Researcher: Which surface of the target, the regulatory protein RecX from Dasania, does this nanobody cover?

Modeller: A largely helical face, with a hydrophobic patch bordered by charged side chains. The structures and binding effects here are all computed, not measured.

Researcher: The target sequence is MEDYHQADDAARELEPEQSSKKSPKKKPQLKPENPSRDIRLAAMNLLARREHGYQELLTKLGSKFSKSEHHPPELITEQLQILREQGLQSDERFVEAFINSKKNSGKGPMVVRQQLQQKGLSAELIALSLEAVEDEWFALAQDLYERKYQGRPIADHKEKAKRMRFMQSRGFSFDHFIHLLDTPSI

The starting nanobody, numbered sequentially rather than by an antibody scheme, is QVQLQESGGGLVQAGGSLRLSCAASGQTGSILFMGWFRQAPGKEREFVALIVMSDGTTYYADSVQGRFTISRDNAETTVYLQMNSLKPEDTAVYYCAALAADPVRASESTHYWGQGTQVTVSS

Computed backbone of the complex, before any changes:
Amino acid sequence: MEDYHQADDAARELEPEQSSKKSPKKKPQLKPENPSRDIRLAAMNLLARREHGYQELLTKLGSKFSKSEHHPPELITEQLQILREQGLQSDERFVEAFINSKKNSGKGPMVVRQQLQQKGLSAELIALSLEAVEDEWFALAQDLYERKYQGRPIADHKEKAKRMRFMQSRGFSFDHFIHLLDTPSI
Amino acid sequence: QVQLQESGGGLVQAGGSLRLSCAASGQTGSILFMGWFRQAPGKEREFVALIVMSDGTTYYADSVQGRFTISRDNAETTVYLQMNSLKPEDTAVYYCAALAADPVRASESTHYWGQGTQVTVSS
Repeated sequence: MEDYHQADDAARELEPEQSSKKSPKKKPQLKPENPSRDIRLAAMNLLARREHGYQELLTKLGSKFSKSEHHPPELITEQLQILREQGLQSDERFVEAFINSKKNSGKGPMVVRQQLQQKGLSAELIALSLEAVEDEWFALAQDLYERKYQGRPIADHKEKAKRMRFMQSRGFSFDHFIHLLDTPSI
Repeated sequence: QVQLQESGGGLVQAGGSLRLSCAASGQTGSILFMGWFRQAPGKEREFVALIVMSDGTTYYADSVQGRFTISRDNAETTVYLQMNSLKPEDTAVYYCAALAADPVRASESTHYWGQGTQVTVSS
């Protein structure tokens, strides 16, 4: 269920048209009976495993059907739009699932925003979705900090700067963790 | 939140039949589709079949097309997988899966899985 980082479960199970008992010999690539349904089957195989972004699906299906003259890119787009209208694909659900996955792996909102932008999600959807969990980033930053440093005091300014760089590299803004650096012993 | 419970697995000879059931409970009105995956030892979990709850549209993996049938009860809280003409290569743990989404409130998970039921097809 938390497999958004491990999203290579694509429909590799789509068999080539290799005949067995019912077709005695190999054939040239056959025209499929229902190319639109082939695309929807491949998409639903992916969506049944986890949420997907629209652009993510478009890329995976484009690659899967890249050598097929019977599954052109415009047909893929048409079928994905149908699945989106039916609510079976949702960028909103994908973004929420992605955020939850990254929170569980100790990533802060700046890394999450950058990665979602790279996946082609709109800036408006990303901002709204990160705002919806805004209260959680402070606690997540504290949990990461405590796990990493286990209560060891900050010995000098060099250690303070190192801890600051670590938290920022994980995607937390200064405001999320500044209070953890302001201990009485420093 | 949705809970899934599978039943109906077992041992069967090649050529035989089994019927798997998956009962959904909880917020079942938010289920958009339900389906079945399977995982043989040492292999990745693979898609078997699914049914879209809004219109009853079904999808099947090529390896089971024509032999397996997915269906649902009238209350749309239980789905069935009728498996006919079973082969040894159908041996796997079969998992029920559901996509459930509340359009009003985001949930922490939209994909739900059962614990799995073993199907063993002997030669």

How do L32G and Y59R together affect the bound state?

Modeller: It is predicted to be greatly destabilised, with no reliable pose. Binder Leu32 in CDR1 only grazes the target, but Tyr59 in CDR2 hydrogen-bonds to target Arg40 and packs against Arg40, Leu41 and Met44. Arginine there could repel Arg40, though glycine might also loosen CDR1.

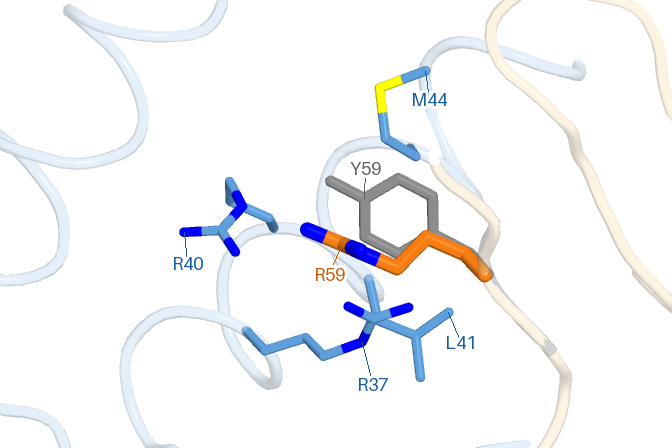
Y59R overlaid on the earlier pose near target Arg40, Leu41 and Met44, with the old side chain gray, the new orange and target residues blue. Each close-up shows one of several predicted models, with close polar atoms joined by dashes; the description keeps to bonds found in a majority of the models.

Researcher: What do F33L and Y112Q do to binding strength?

Modeller: Predicted strength falls sharply, and the placement becomes uncertain. Binder Phe33 in CDR1 rests on target Met44, Ala48 and Leu88, while Tyr112 in CDR3 has no lasting contact. Losing the ring is the likelier cause, but neither edit is isolated.

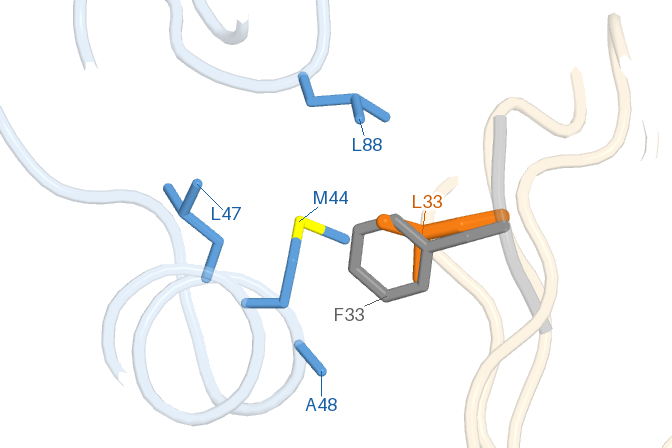
F33L beside target Met44, Ala48 and Leu88.

Researcher: Is the L50E candidate a worse binder than the incumbent?

Modeller: Yes, far worse in the prediction, with no dependable pose. Binder Leu50 in CDR2 packs against target Met44, and burying a carboxylate on that nonpolar surface is probably costly.

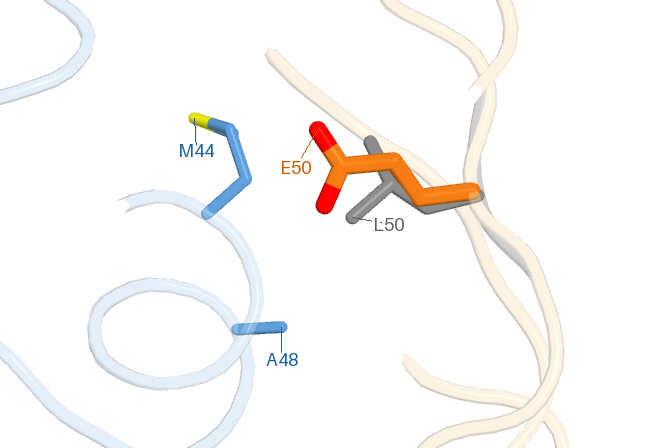
L50E overlaid on the earlier pose near target Met44 and Ala48.

Researcher: Are L32F and T110I favourable?

Modeller: No, they are computed to be strongly unfavourable, leaving the pose unresolved. Isoleucine cannot make the hydrogen bond from Thr110, in the binder's CDR3, to target Glu51. Phenylalanine might also crowd the edge near target Gly87 and Leu88.

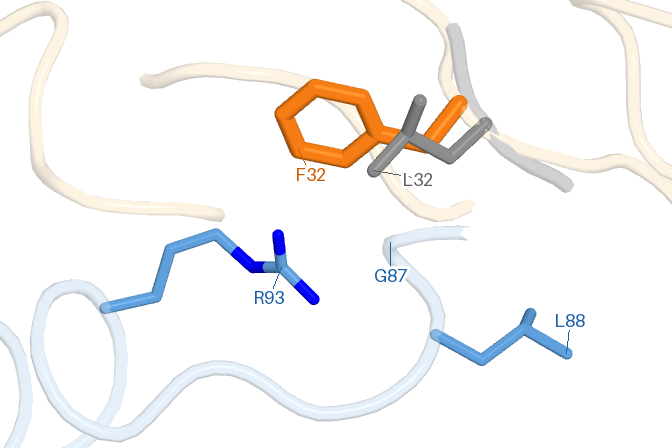
L32F beside target Gly87, Leu88 and Arg93.

Researcher: Should H111E keep, gain or lose binding?

Modeller: Expect a large loss, with no credible pose. Binder His111 in CDR3 hydrogen-bonds to the backbone of target Leu47 and packs along Ala48 through Glu51. Glutamate lacks the ring, cannot donate a hydrogen bond and may repel Glu51.

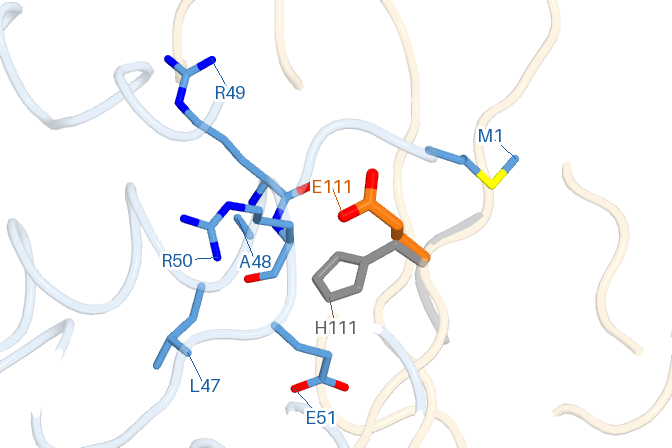
H111E overlaid on the earlier pose near target Leu47 through Glu51.

Researcher: How does V104R affect the bound state?

Modeller: It is predicted to be stabilised, so this candidate becomes the incumbent. Neither valine nor arginine at this CDR3 position touches the target consistently, so the contacts don't explain the gain.

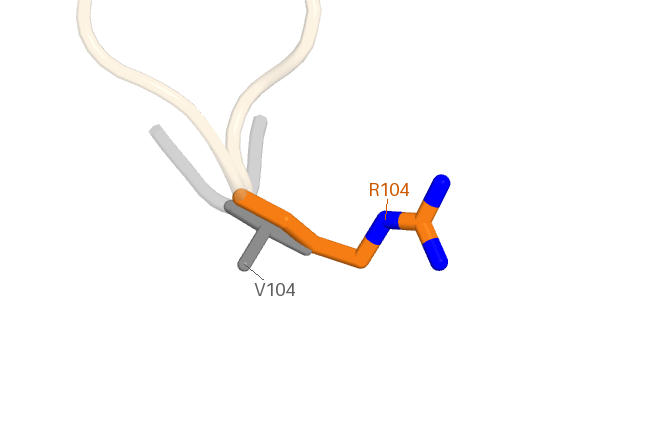
V104R, with no target residue close enough to draw.

Researcher: What happens to binding strength with L50F and A101L?

Modeller: Modelled strength is about the same, so the incumbent stays. Binder residue 50 shifts from target Met44 to Ala48, and residue 101 in CDR3 still packs on target Arg93. Binder Leu32 and Phe33 gain packing on target Leu88, perhaps offsetting a lost hydrogen bond from binder Asp55 to target Gln86.

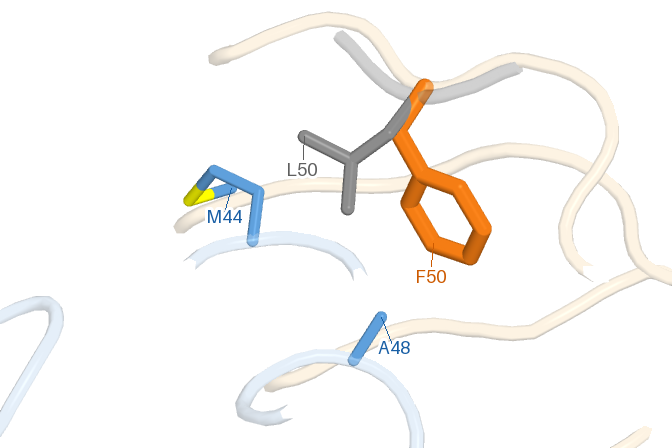
L50F beside target Met44 and Ala48.

Researcher: Does the candidate with L50Y and T58F bind worse?

Modeller: Yes, much worse by prediction, and without a settled pose. Tyrosine brings a hydroxyl to the nonpolar site where binder Leu50 meets target Met44. Phenylalanine adds bulk where Thr58, also in CDR2, only brushes target Arg37. Either could be responsible.

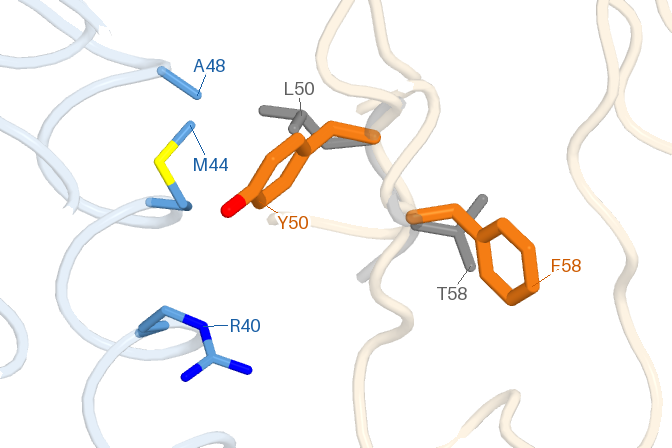
L50Y and T58F overlaid on the earlier pose near target Arg40, Met44 and Ala48.

Researcher: Is pairing F33V with L50I favourable?

Modeller: No, it is modelled as very unfavourable, with no trustworthy placement. Both original side chains pack on target Met44, and Phe33 also covers Ala48. The replacements are hydrophobic but branch near the backbone, so they may fit this patch poorly.

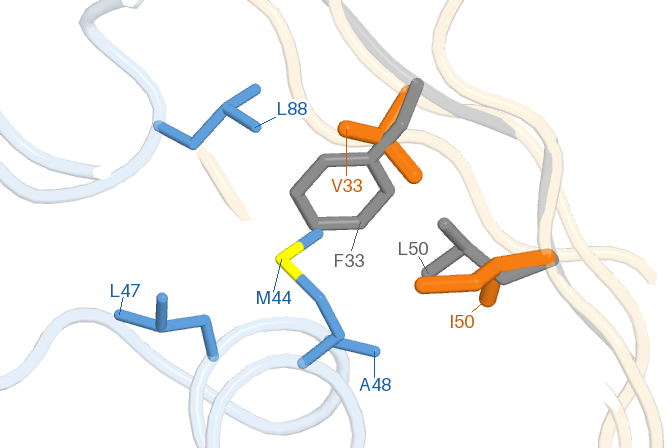
F33V and L50I overlaid on the earlier pose near target Met44 and Ala48.

Researcher: Would Y59F with A106R keep, gain or lose binding?

Modeller: It is expected to keep it, and the incumbent stands. Binder Phe59 gives up the hydrogen bond to target Arg40 but still packs on Arg40, Leu41 and Met44. In CDR3, Arg106 packs on target Glu96, which alanine hardly reaches. The hydroxyl looks dispensable, unless that new contact compensates.

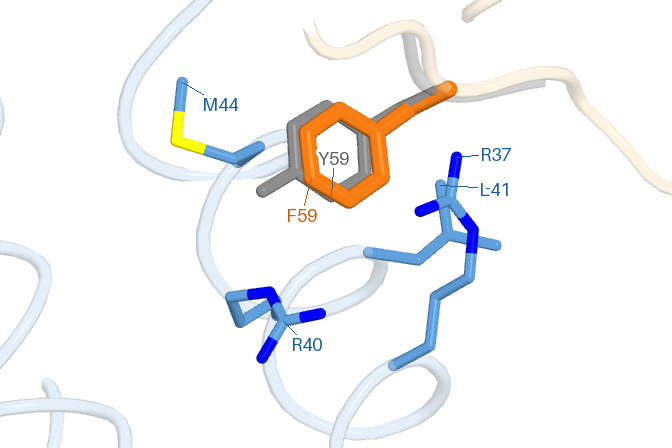
Y59F beside target Arg40, Leu41 and Met44.

Researcher: What do F33M and A101V do to the bound state?

Modeller: They are predicted to stabilise it, giving a new incumbent. Binder Met33 keeps target Met44 and Ala48 and also reaches Leu47 and Leu88, plausibly because it is long and flexible. Binder Val101 still packs on target Arg93, and Leu99 now meets target Leu88. The credit cannot be divided.

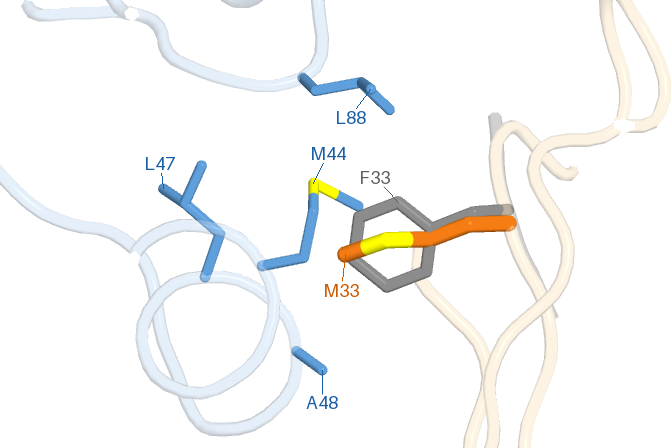
F33M beside target Met44, Leu47, Ala48 and Leu88.

Researcher: How does binding strength respond to M33F and S107T?

Modeller: Predicted strength increases, and both edits are carried forward. The restored Phe33 covers just target Met44 and Ala48, and binder Leu99 leaves target Leu88. In CDR3, Thr107 hydrogen-bonds to target Glu96, which serine reaches through its backbone. Binder Arg105 gains a salt bridge to Glu96, though binder Glu108 also comes near that acid, and Ser109 replaces Thr110 in bonding to target Glu51. A better-seated loop may explain the gain, but neither edit appears alone.

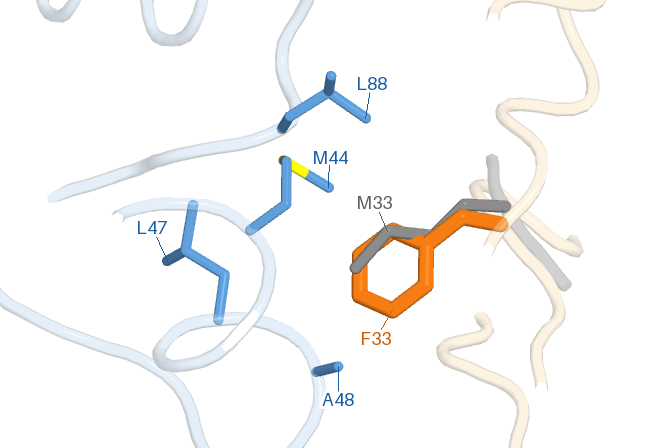
M33F beside target Met44, Leu47, Ala48 and Leu88.

Researcher: Do Y59N and E108K make a worse binder?

Modeller: No, predicted binding is about the same, so neither is kept. Binder Asn59 packs on target Arg40 and Met44 but loses the hydrogen bond and Leu41. Lys108 removes the like-charge pairing with target Glu96, while hardly touching it. Binder Thr107 gains target Glu92, and binder Asp62 nears the similarly charged target Asp38. Gains and losses may cancel.

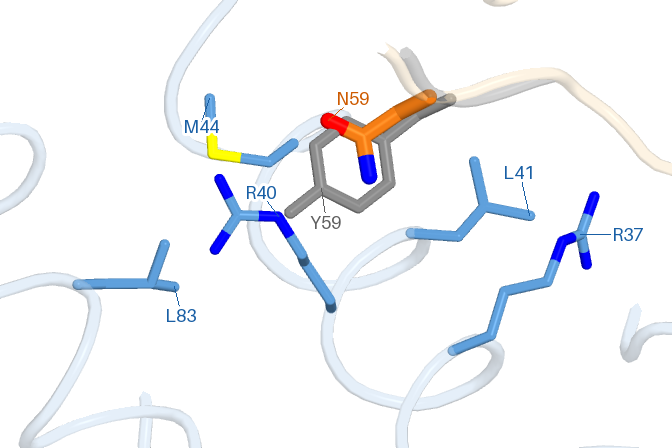
Y59N beside target Arg40, Leu41 and Met44.

Researcher: Is Y59W favourable?

Modeller: No, it is predicted to be strongly unfavourable. Tryptophan keeps target Arg40 and Met44 and reaches Leu83, but loses Leu41 and the Arg40 hydrogen bond. Binder Thr107 gains target Glu92, while Asp55 loses its bond to target Gln86. The asparagine candidate loses the same contacts at 59 without harm, so bulk displacing CDR2 is the more plausible cause.

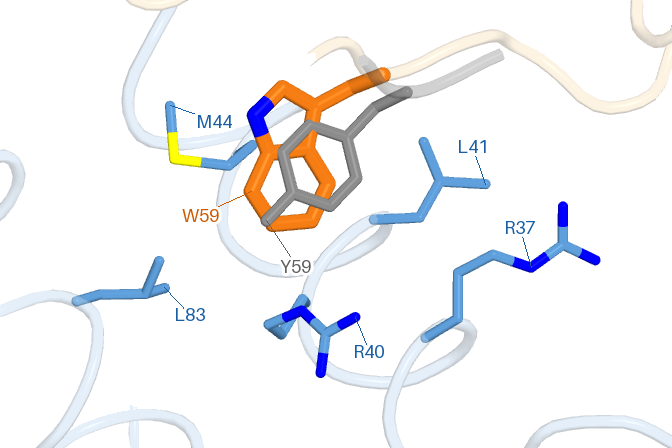
Y59W beside target Arg40, Met44 and Leu83.

Researcher: Is binding kept, gained or lost with L32A and D55K?

Modeller: A heavy loss is expected, with no convincing pose. Lysine replaces the CDR2 carboxylate that hydrogen-bonds to target Gln86. Binder Leu32 only skims target Gly87, Leu88 and Arg93, yet might support its own loop. The two effects can't be separated.

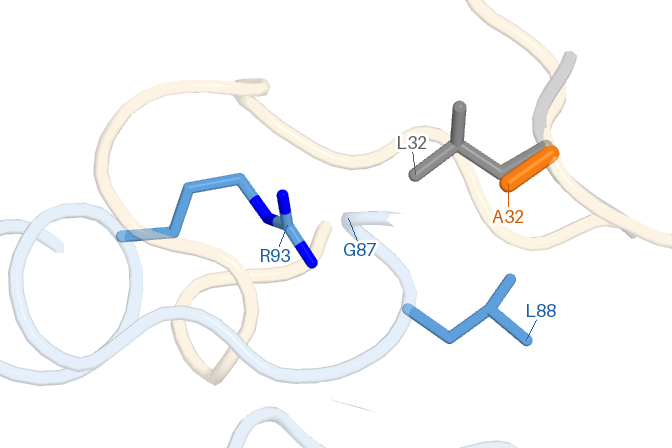
L32A overlaid on the earlier pose near target Gly87, Leu88 and Arg93.

Researcher: How does the bound state fare with F33A?

Modeller: It is severely destabilised in the model, which finds no firm pose. This edit isolates binder position 33: a methyl group probably leaves a gap where the ring covers target Met44 and Ala48.

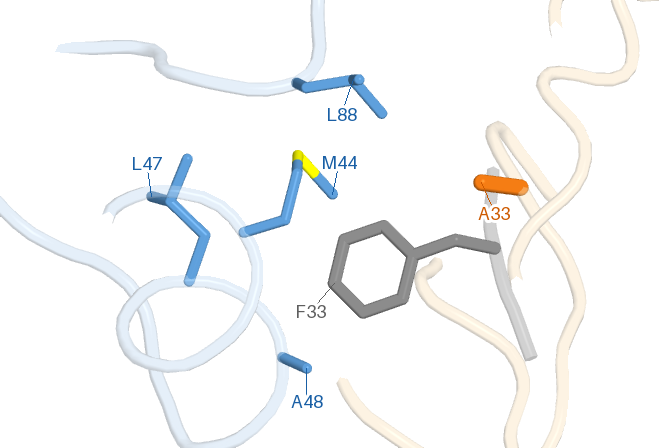
F33A beside target Met44 and Ala48.

Researcher: What is the effect of F33I and L50F on binding strength?

Modeller: Computed strength drops steeply, and the pose is undetermined. Both edits alter the binder's packing on target Met44. Phe50 is tolerated alongside Phe33 and Leu101, so suspicion falls on isoleucine or on the combination.

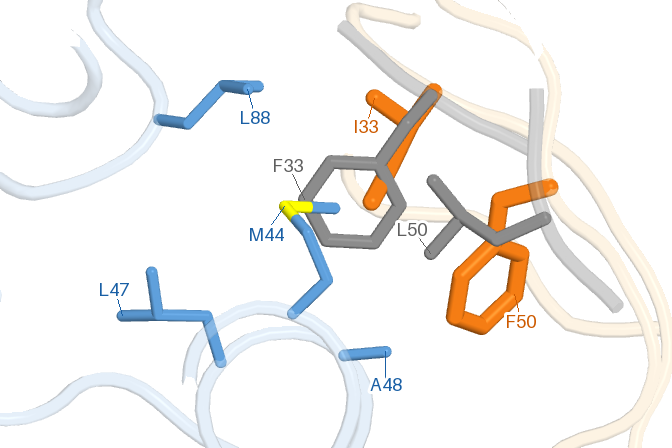
F33I and L50F beside target Met44 and Ala48.

Researcher: Is the candidate with F33L and L50S worse than the incumbent?

Modeller: Yes, it is predicted to bind far worse, with no clear pose. Both side chains against target Met44 shrink, and one turns polar, probably leaving the hydrophobic patch poorly covered.

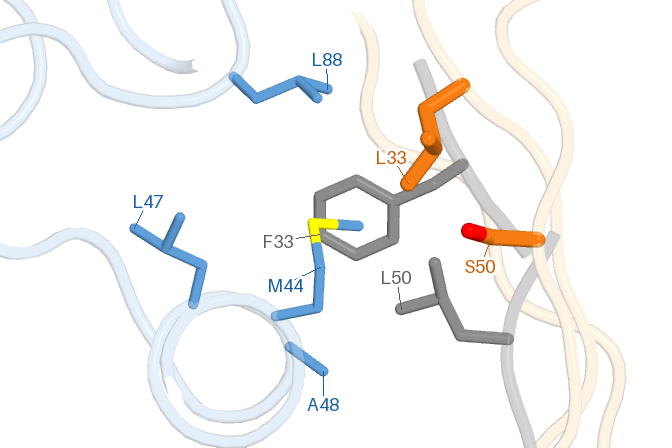
F33L and L50S beside target Met44 and Ala48.

Researcher: Which design is best overall?

Modeller: The one carrying A101V, V104R and S107T. It is predicted to bind far better than the start, with a confidently modelled interface.

Its sequence is QVQLQESGGGLVQAGGSLRLSCAASGQTGSILFMGWFRQAPGKEREFVALIVMSDGTTYYADSVQGRFTISRDNAETTVYLQMNSLKPEDTAVYYCAALAVDPRRATESTHYWGQGTQVTVSS

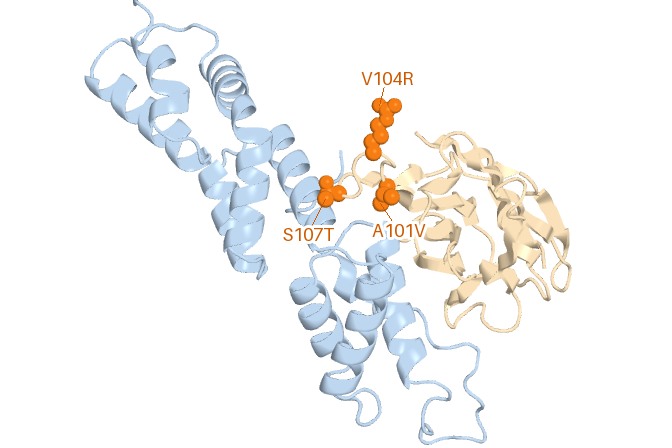
The final complex, with the target pale blue, the binder pale orange and side chains that differ from the start as orange spheres.

Researcher: What does this target want from a binder?

Modeller: The predictions favour large nonpolar side chains over target Met44 and Ala48: phenylalanine or methionine at binder position 33, and leucine at 50, where phenylalanine can be tolerated. Binder Tyr59 covers target Arg40 and Leu41, with phenylalanine or asparagine acceptable in the pairs tried. Framework Phe37 and Phe47 extend the packing, and binder His111 fits along target Leu47 through Glu51.

Around that core, the favoured design sets Val101 against target Arg93 and supplies polar partners: Asp55 for target Gln86, Arg105 and Thr107 for target Glu96, and Ser109 for target Glu51. Binder Arg104 helps without a steady contact.

The predictions argue against alanine at 33, glutamate at 50 or 111, and tryptophan at 59. Branched aliphatic residues at 33 and replacements for Leu32 also look risky, though they appear only in paired edits.